# Swapping side chains on a minibinder for a Collinsella HPr protein

The target is an HPr domain-containing protein from Collinsella.

Target sequence: MKTFEHTITDPQGFHARPVVLVASEAGKWSCDITVAARRAGEDAAGSPVPARDPLALMALDANAGDTLVVVLDGVDECEAEQGMRLACTF

Starting minibinder: DGRSLVEIALAILDLILLIRRRARKAGSKEADRAKAAKRALIAAAKNPDNEASIDELENFSKSKVYEFLSEEESERFRRALELFFKKIKKKRQ

Every structure and binding outcome here is a computer prediction, and none has been measured.

## Helix 1 and the target's Met58 and Leu55

Round 1 tries Leu13→Lys in the binder's first helix, and the variant is predicted to bind the target far worse. Leu13 rests against the target's Met58, a good match of two greasy side chains. With lysine, the model cannot place the binder reliably, probably because a charged group is costly to hold against methionine. The starting sequence remains the working design.

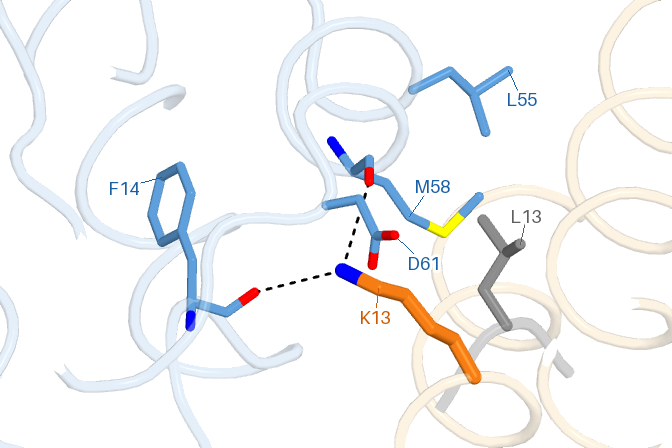
Leu13→Lys beside the target's Phe14, Leu55, Met58 and Asp61, with the old side chain in gray, the new one in orange and target residues in blue. Throughout, dashed lines are the polar contacts of just the one model drawn; the discussion ignores those that don't recur across predictions.

Round 2 is Asp14→Asn, one residue along. Taken on its own, the swap appears binding-neutral in the model. Asp14 lies against the target's Ala16 and hydrogen-bonds to its backbone, whereas the similarly sized asparagine leans on Met58. Elsewhere, the binder's Leu10 and Leu17 gain contacts while Val6, Lys38 and Ile42 lose some. These shifts may roughly cancel, and Asp14 stays.

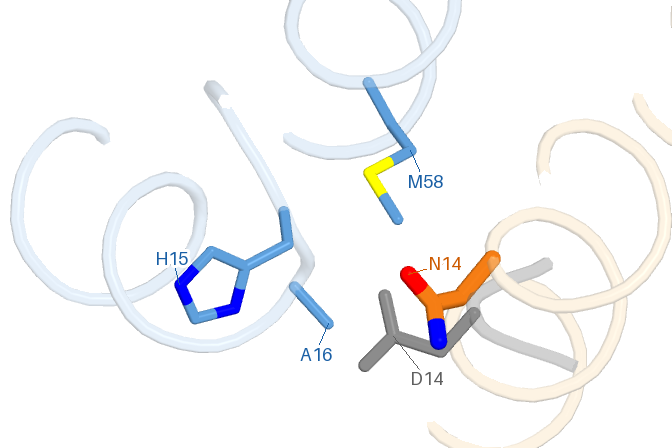
Asp14→Asn with the target's His15, Ala16 and Met58.

Round 3 brings Ala9→Ile, and the predicted complex weakens. Ala9 only grazes the target's Leu55, so a larger hydrophobic residue could in principle add contact. Yet the isoleucine variant has no dependable docked structure. There may be too little room for a branched side chain, and alanine is retained.

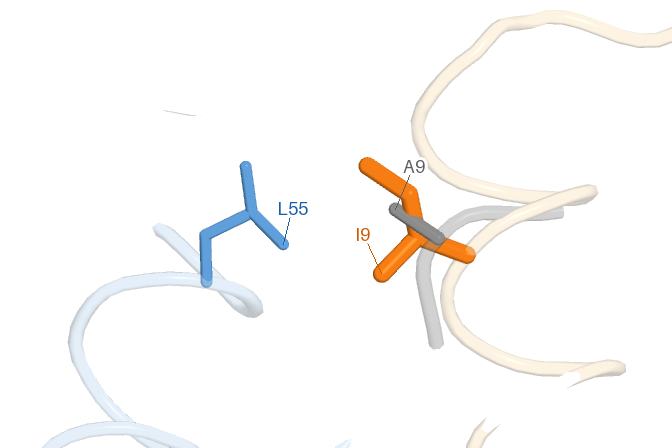
Ala9→Ile next to the target's Leu55.

## Helix 2 opposite Ala59

Round 4 tests Ile42→Phe, and the computed verdict is that binding worsens. Ile42, on the binder's second helix, nestles against the target's small Ala59. Phenylalanine is also hydrophobic, but its position at the interface is unknown because the modelled complex becomes uncertain. A rigid ring plausibly fits this spot less well than isoleucine, which stays.

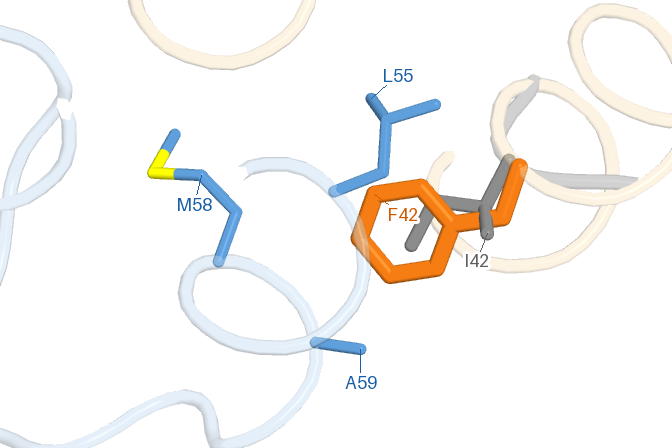
Ile42→Phe laid onto the earlier design's pose, with the target's Leu55, Met58 and Ala59.

## Helix 1 and the loops around Gln12 and Asp61

In round 5, the Leu17→Arg variant is predicted to bind the target far better. The binder's Leu17 merely brushes the target's Met58 and Asp61. Arginine forms a salt bridge with Asp61 and hydrogen-bonds to Asn63 and the backbone of Gln12.

These partners all lie in target loops and offer polar groups that leucine cannot use. Arginine's long reach and broad, positively charged tip let it engage them together, which likely explains the gain. Arg17 joins the working design.

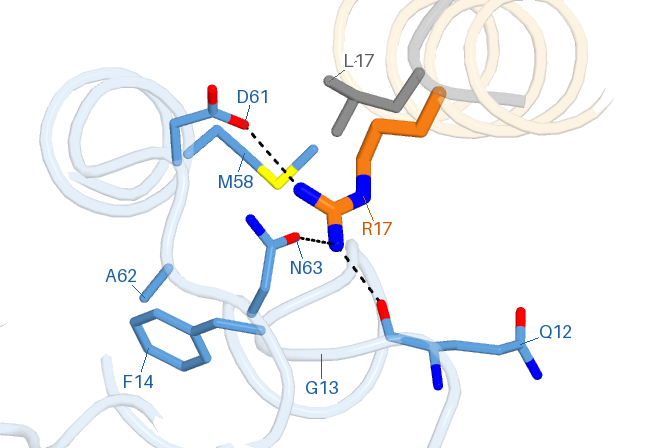
Leu17→Arg among the target's Gln12, Gly13, Phe14, Met58, Asp61, Ala62 and Asn63.

Round 6 makes the swap Asp14→Glu, which by itself appears to strongly disfavor binding in the model. Glutamate preserves the charge, the contact with the target's Ala16 and the backbone hydrogen bond, and it also touches His15. Those contacts do not explain the drop. One possibility is that the extra carbon makes the same bond awkward to form. Asp14 stays.

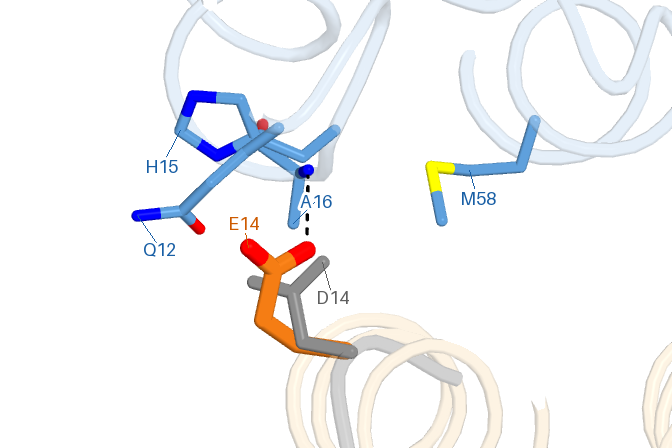
Asp14→Glu with the target's Gln12, His15, Ala16 and Met58.

Round 7 puts Asp14→Trp at the same site, and the predicted complex weakens sharply. The large ring touches the target's Gln12, His15 and Met58 but gives up the bond to Ala16. The binder's Leu10 gains contact with Leu55 and Arg17 presses closer to Asp61, but Arg17 loses its bond to Gln12 and Ile42 leaves Ala59. The bulk seems to unsettle neighboring interactions, and the swap is dropped.

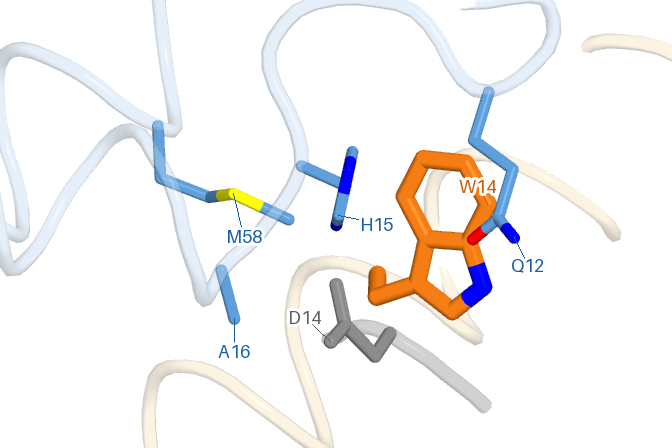
Asp14→Trp with the target's Gln12, His15, Ala16 and Met58.

## Helix 2 beside Asp53

Round 8 is Lys46→Arg, and the modelled verdict is improved binding. In the working design, Lys46 makes a salt bridge with the target's Asp53 and lies along Leu55. Arginine does the same, so the contacts alone do not account for the gain. Its flatter, wider end may sit more comfortably there. Arg46 is carried forward alongside Arg17.

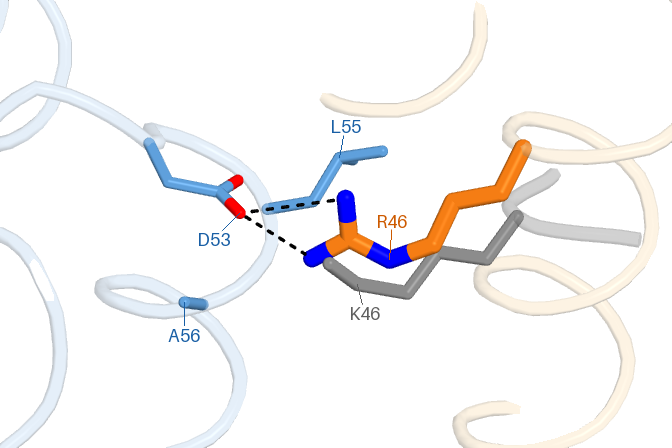
Lys46→Arg near the target's Asp53, Leu55 and Ala56.

## Helix 1 over Pro54

Round 9 tries Leu10→Lys, and this variant is expected to bind the target far worse. Leu10 covers the target's Pro54 and Met58, a nonpolar surface on one helix. With lysine, no trustworthy binding arrangement emerges. As at binder position 13, the likely problem is placing a charge where hydrophobic surfaces meet. Leu10 stays.

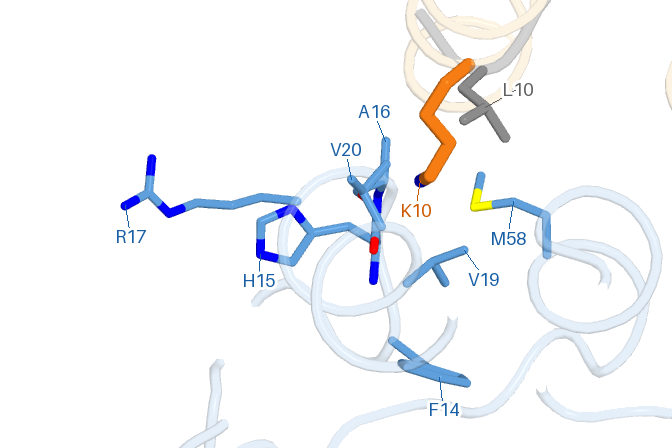
Leu10→Lys laid onto the earlier design's pose, with the target's Phe14, His15, Ala16, Arg17, Val19, Val20 and Met58.

## Helix 5

Round 10 reverses a charge with Glu72→Arg. Taken alone, it appears to leave predicted binding about the same. Neither side chain makes lasting contact with the target from this position on the binder's fifth helix, so there is no direct interaction to gain or lose. The working design keeps Glu72.

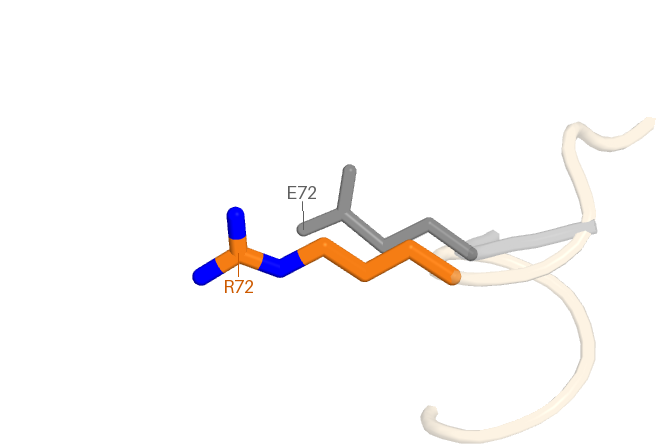
Glu72→Arg, with no target residue close enough to be drawn.

## Helix 1 facing Ala16

Round 11 repeats Asp14→Glu, now with Arg46 in the binder, and the modelled complex weakens greatly. Glutamate again touches the target's His15 and Ala16 and keeps aspartate's hydrogen bond to the Ala16 backbone. The penalty thus appears with either lysine or arginine at binder position 46, and the swap is not adopted.

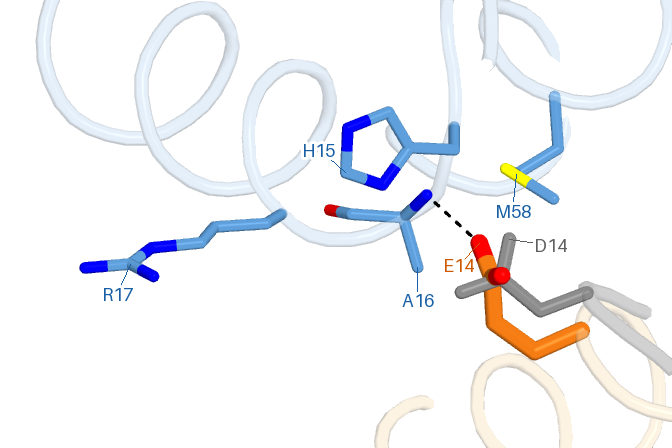
Asp14→Glu with the target's His15, Ala16, Arg17 and Met58.

Round 12 tests Asp14→Gln, and the predicted verdict is much worse binding. Glutamine holds the hydrogen bond to the target's Ala16 backbone but no longer lies snugly against that residue, while the binder's Leu10 picks up Leu55. Asp14 stays.

Glutamate, glutamine and tryptophan differ in chemistry, yet all are longer than aspartate and all fare badly. Asparagine, tested before Arg17 arrived, is short and is tolerated even without the hydrogen bond. Size therefore seems to matter more here than charge or that bond.

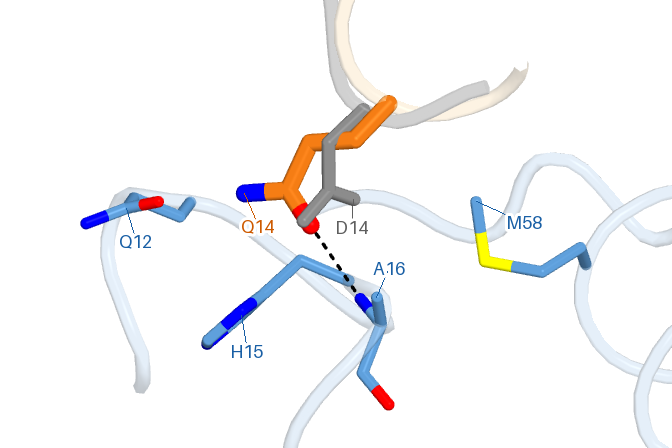
Asp14→Gln with the target's Gln12, His15, Ala16 and Met58.

## Helix 2 between Met58 and Asp61

In round 13, the Lys38→Tyr variant is predicted to bind the target far better. Lys38 forms a salt bridge with the target's Asp61. Tyrosine gives that up, settles against Met58 and Asp61, and hydrogen-bonds to the backbone of Met58. The binder's Ala45 also comes into contact with Leu55.

Tyrosine suits a border between nonpolar and polar surface, since its ring can cover the former while its hydroxyl finds a partner. The lost salt bridge may cost little because the binder's Arg17 and Arg20 also pair with Asp61. Tyr38 enters the working design.

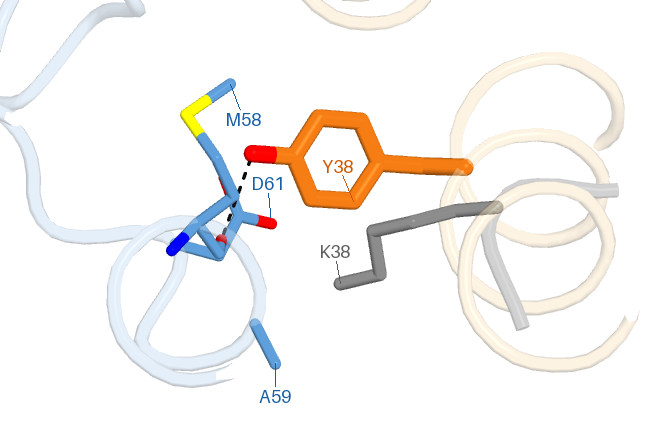
Lys38→Tyr with the target's Met58, Ala59 and Asp61.

## Helix 1 between Pro54 and Val20

Round 14 is Leu10→Tyr, which on its own appears to disfavor binding in the model. Leucine sits on the target's Pro54 and Met58. Tyrosine keeps Pro54 and spreads to Ala16, Val20 and Leu55, but it leaves Met58, and the binder's Ala45 loses touch with Leu55. Together with the lysine result, this suggests that a compact, fully nonpolar side chain fits best. Leu10 is kept.

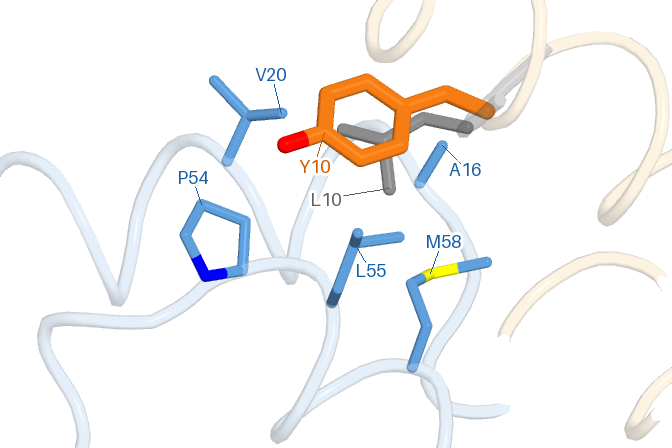
Leu10→Tyr with the target's Ala16, Val20, Pro54, Leu55 and Met58.

## The rim near Asp53 and Gln12

Round 15 brings Arg46→Leu, and the predicted complex holds about as well as before. Leucine cannot make arginine's salt bridge with the target's Asp53 and only skims Leu55. That bridge therefore looks dispensable, at least with Tyr38 present, and charge alone cannot explain arginine's earlier advantage over lysine. With no clear gain, Arg46 stays.

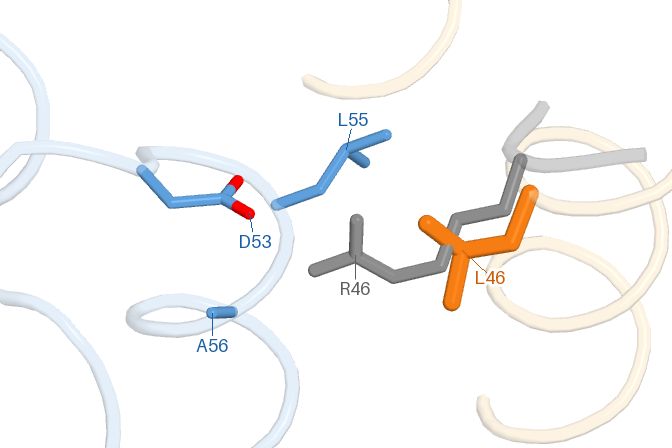
Arg46→Leu near the target's Asp53, Leu55 and Ala56.

Round 16 tries Arg21→Thr on the binder's first helix, and the computed verdict is steady binding. Arg21 has only a glancing contact with the target's Gln12, and the shorter threonine has no consistent contact at all. Little seems to depend on this edge position, and Arg21 is retained.

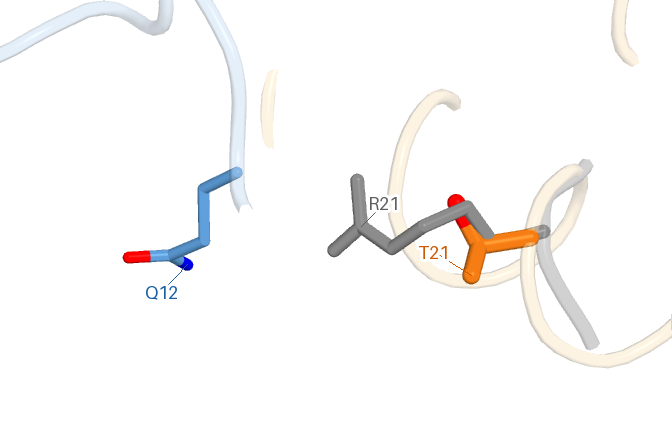
Arg21→Thr near the target's Gln12.

## What this target wants from a binder

The best design overall carries Leu17→Arg/Lys38→Tyr/Lys46→Arg. It is predicted to bind far better than the starting minibinder, and its interface is modelled with confidence.

Final sequence: DGRSLVEIALAILDLIRLIRRRARKAGSKEADRAKAAYRALIAAARNPDNEASIDELENFSKSKVYEFLSEEESERFRRALELFFKKIKKKRQ

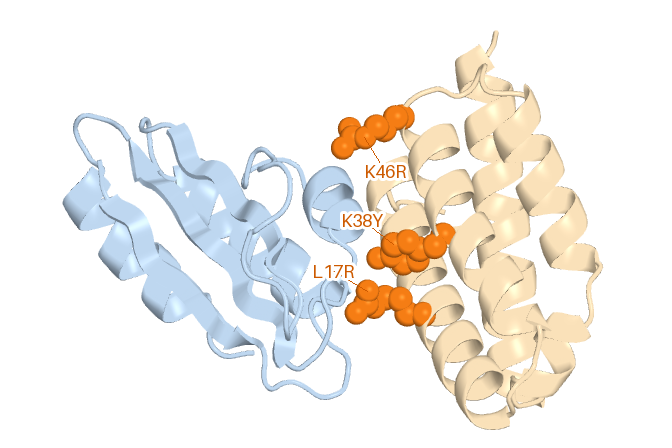
The whole final complex, with the target in pale blue, the binder in pale orange and the side chains that differ from the start as orange spheres.

The predictions favor a closely fitted hydrophobic center over the target's Pro54, Leu55, Met58 and Ala59. The binder supplies it with Val6, Leu10 and Leu13 on helix 1 and Ile42 and Ala45 on helix 2. They argue against lysine at binder positions 10 and 13, and against the bulkier residues tried at 9, 10 and 42.

The largest predicted gains come beside that center, from side chains that meet the target's backbone as well as its side chains. Binder position 17 favors arginine, which in the final model pairs with the target's Asp61 and hydrogen-bonds to Asn63 and the backbones of Gln12 and Ala62. The binder's Arg20 also bridges to Asp61. Position 38 favors tyrosine, lying against the target's Met58 and bonding to its backbone.

Opposite the target's Ala16, the predictions favor a short polar residue such as aspartate at binder position 14, and disfavor every longer one tried. Position 46 prefers arginine to lysine, though leucine does about as well as arginine, and positions 21 and 72 tolerate the swaps tested. Above all, the predictions favor keeping the center nonpolar, keeping position 14 small, and meeting the Met58–Asp61 edge with arginine and tyrosine.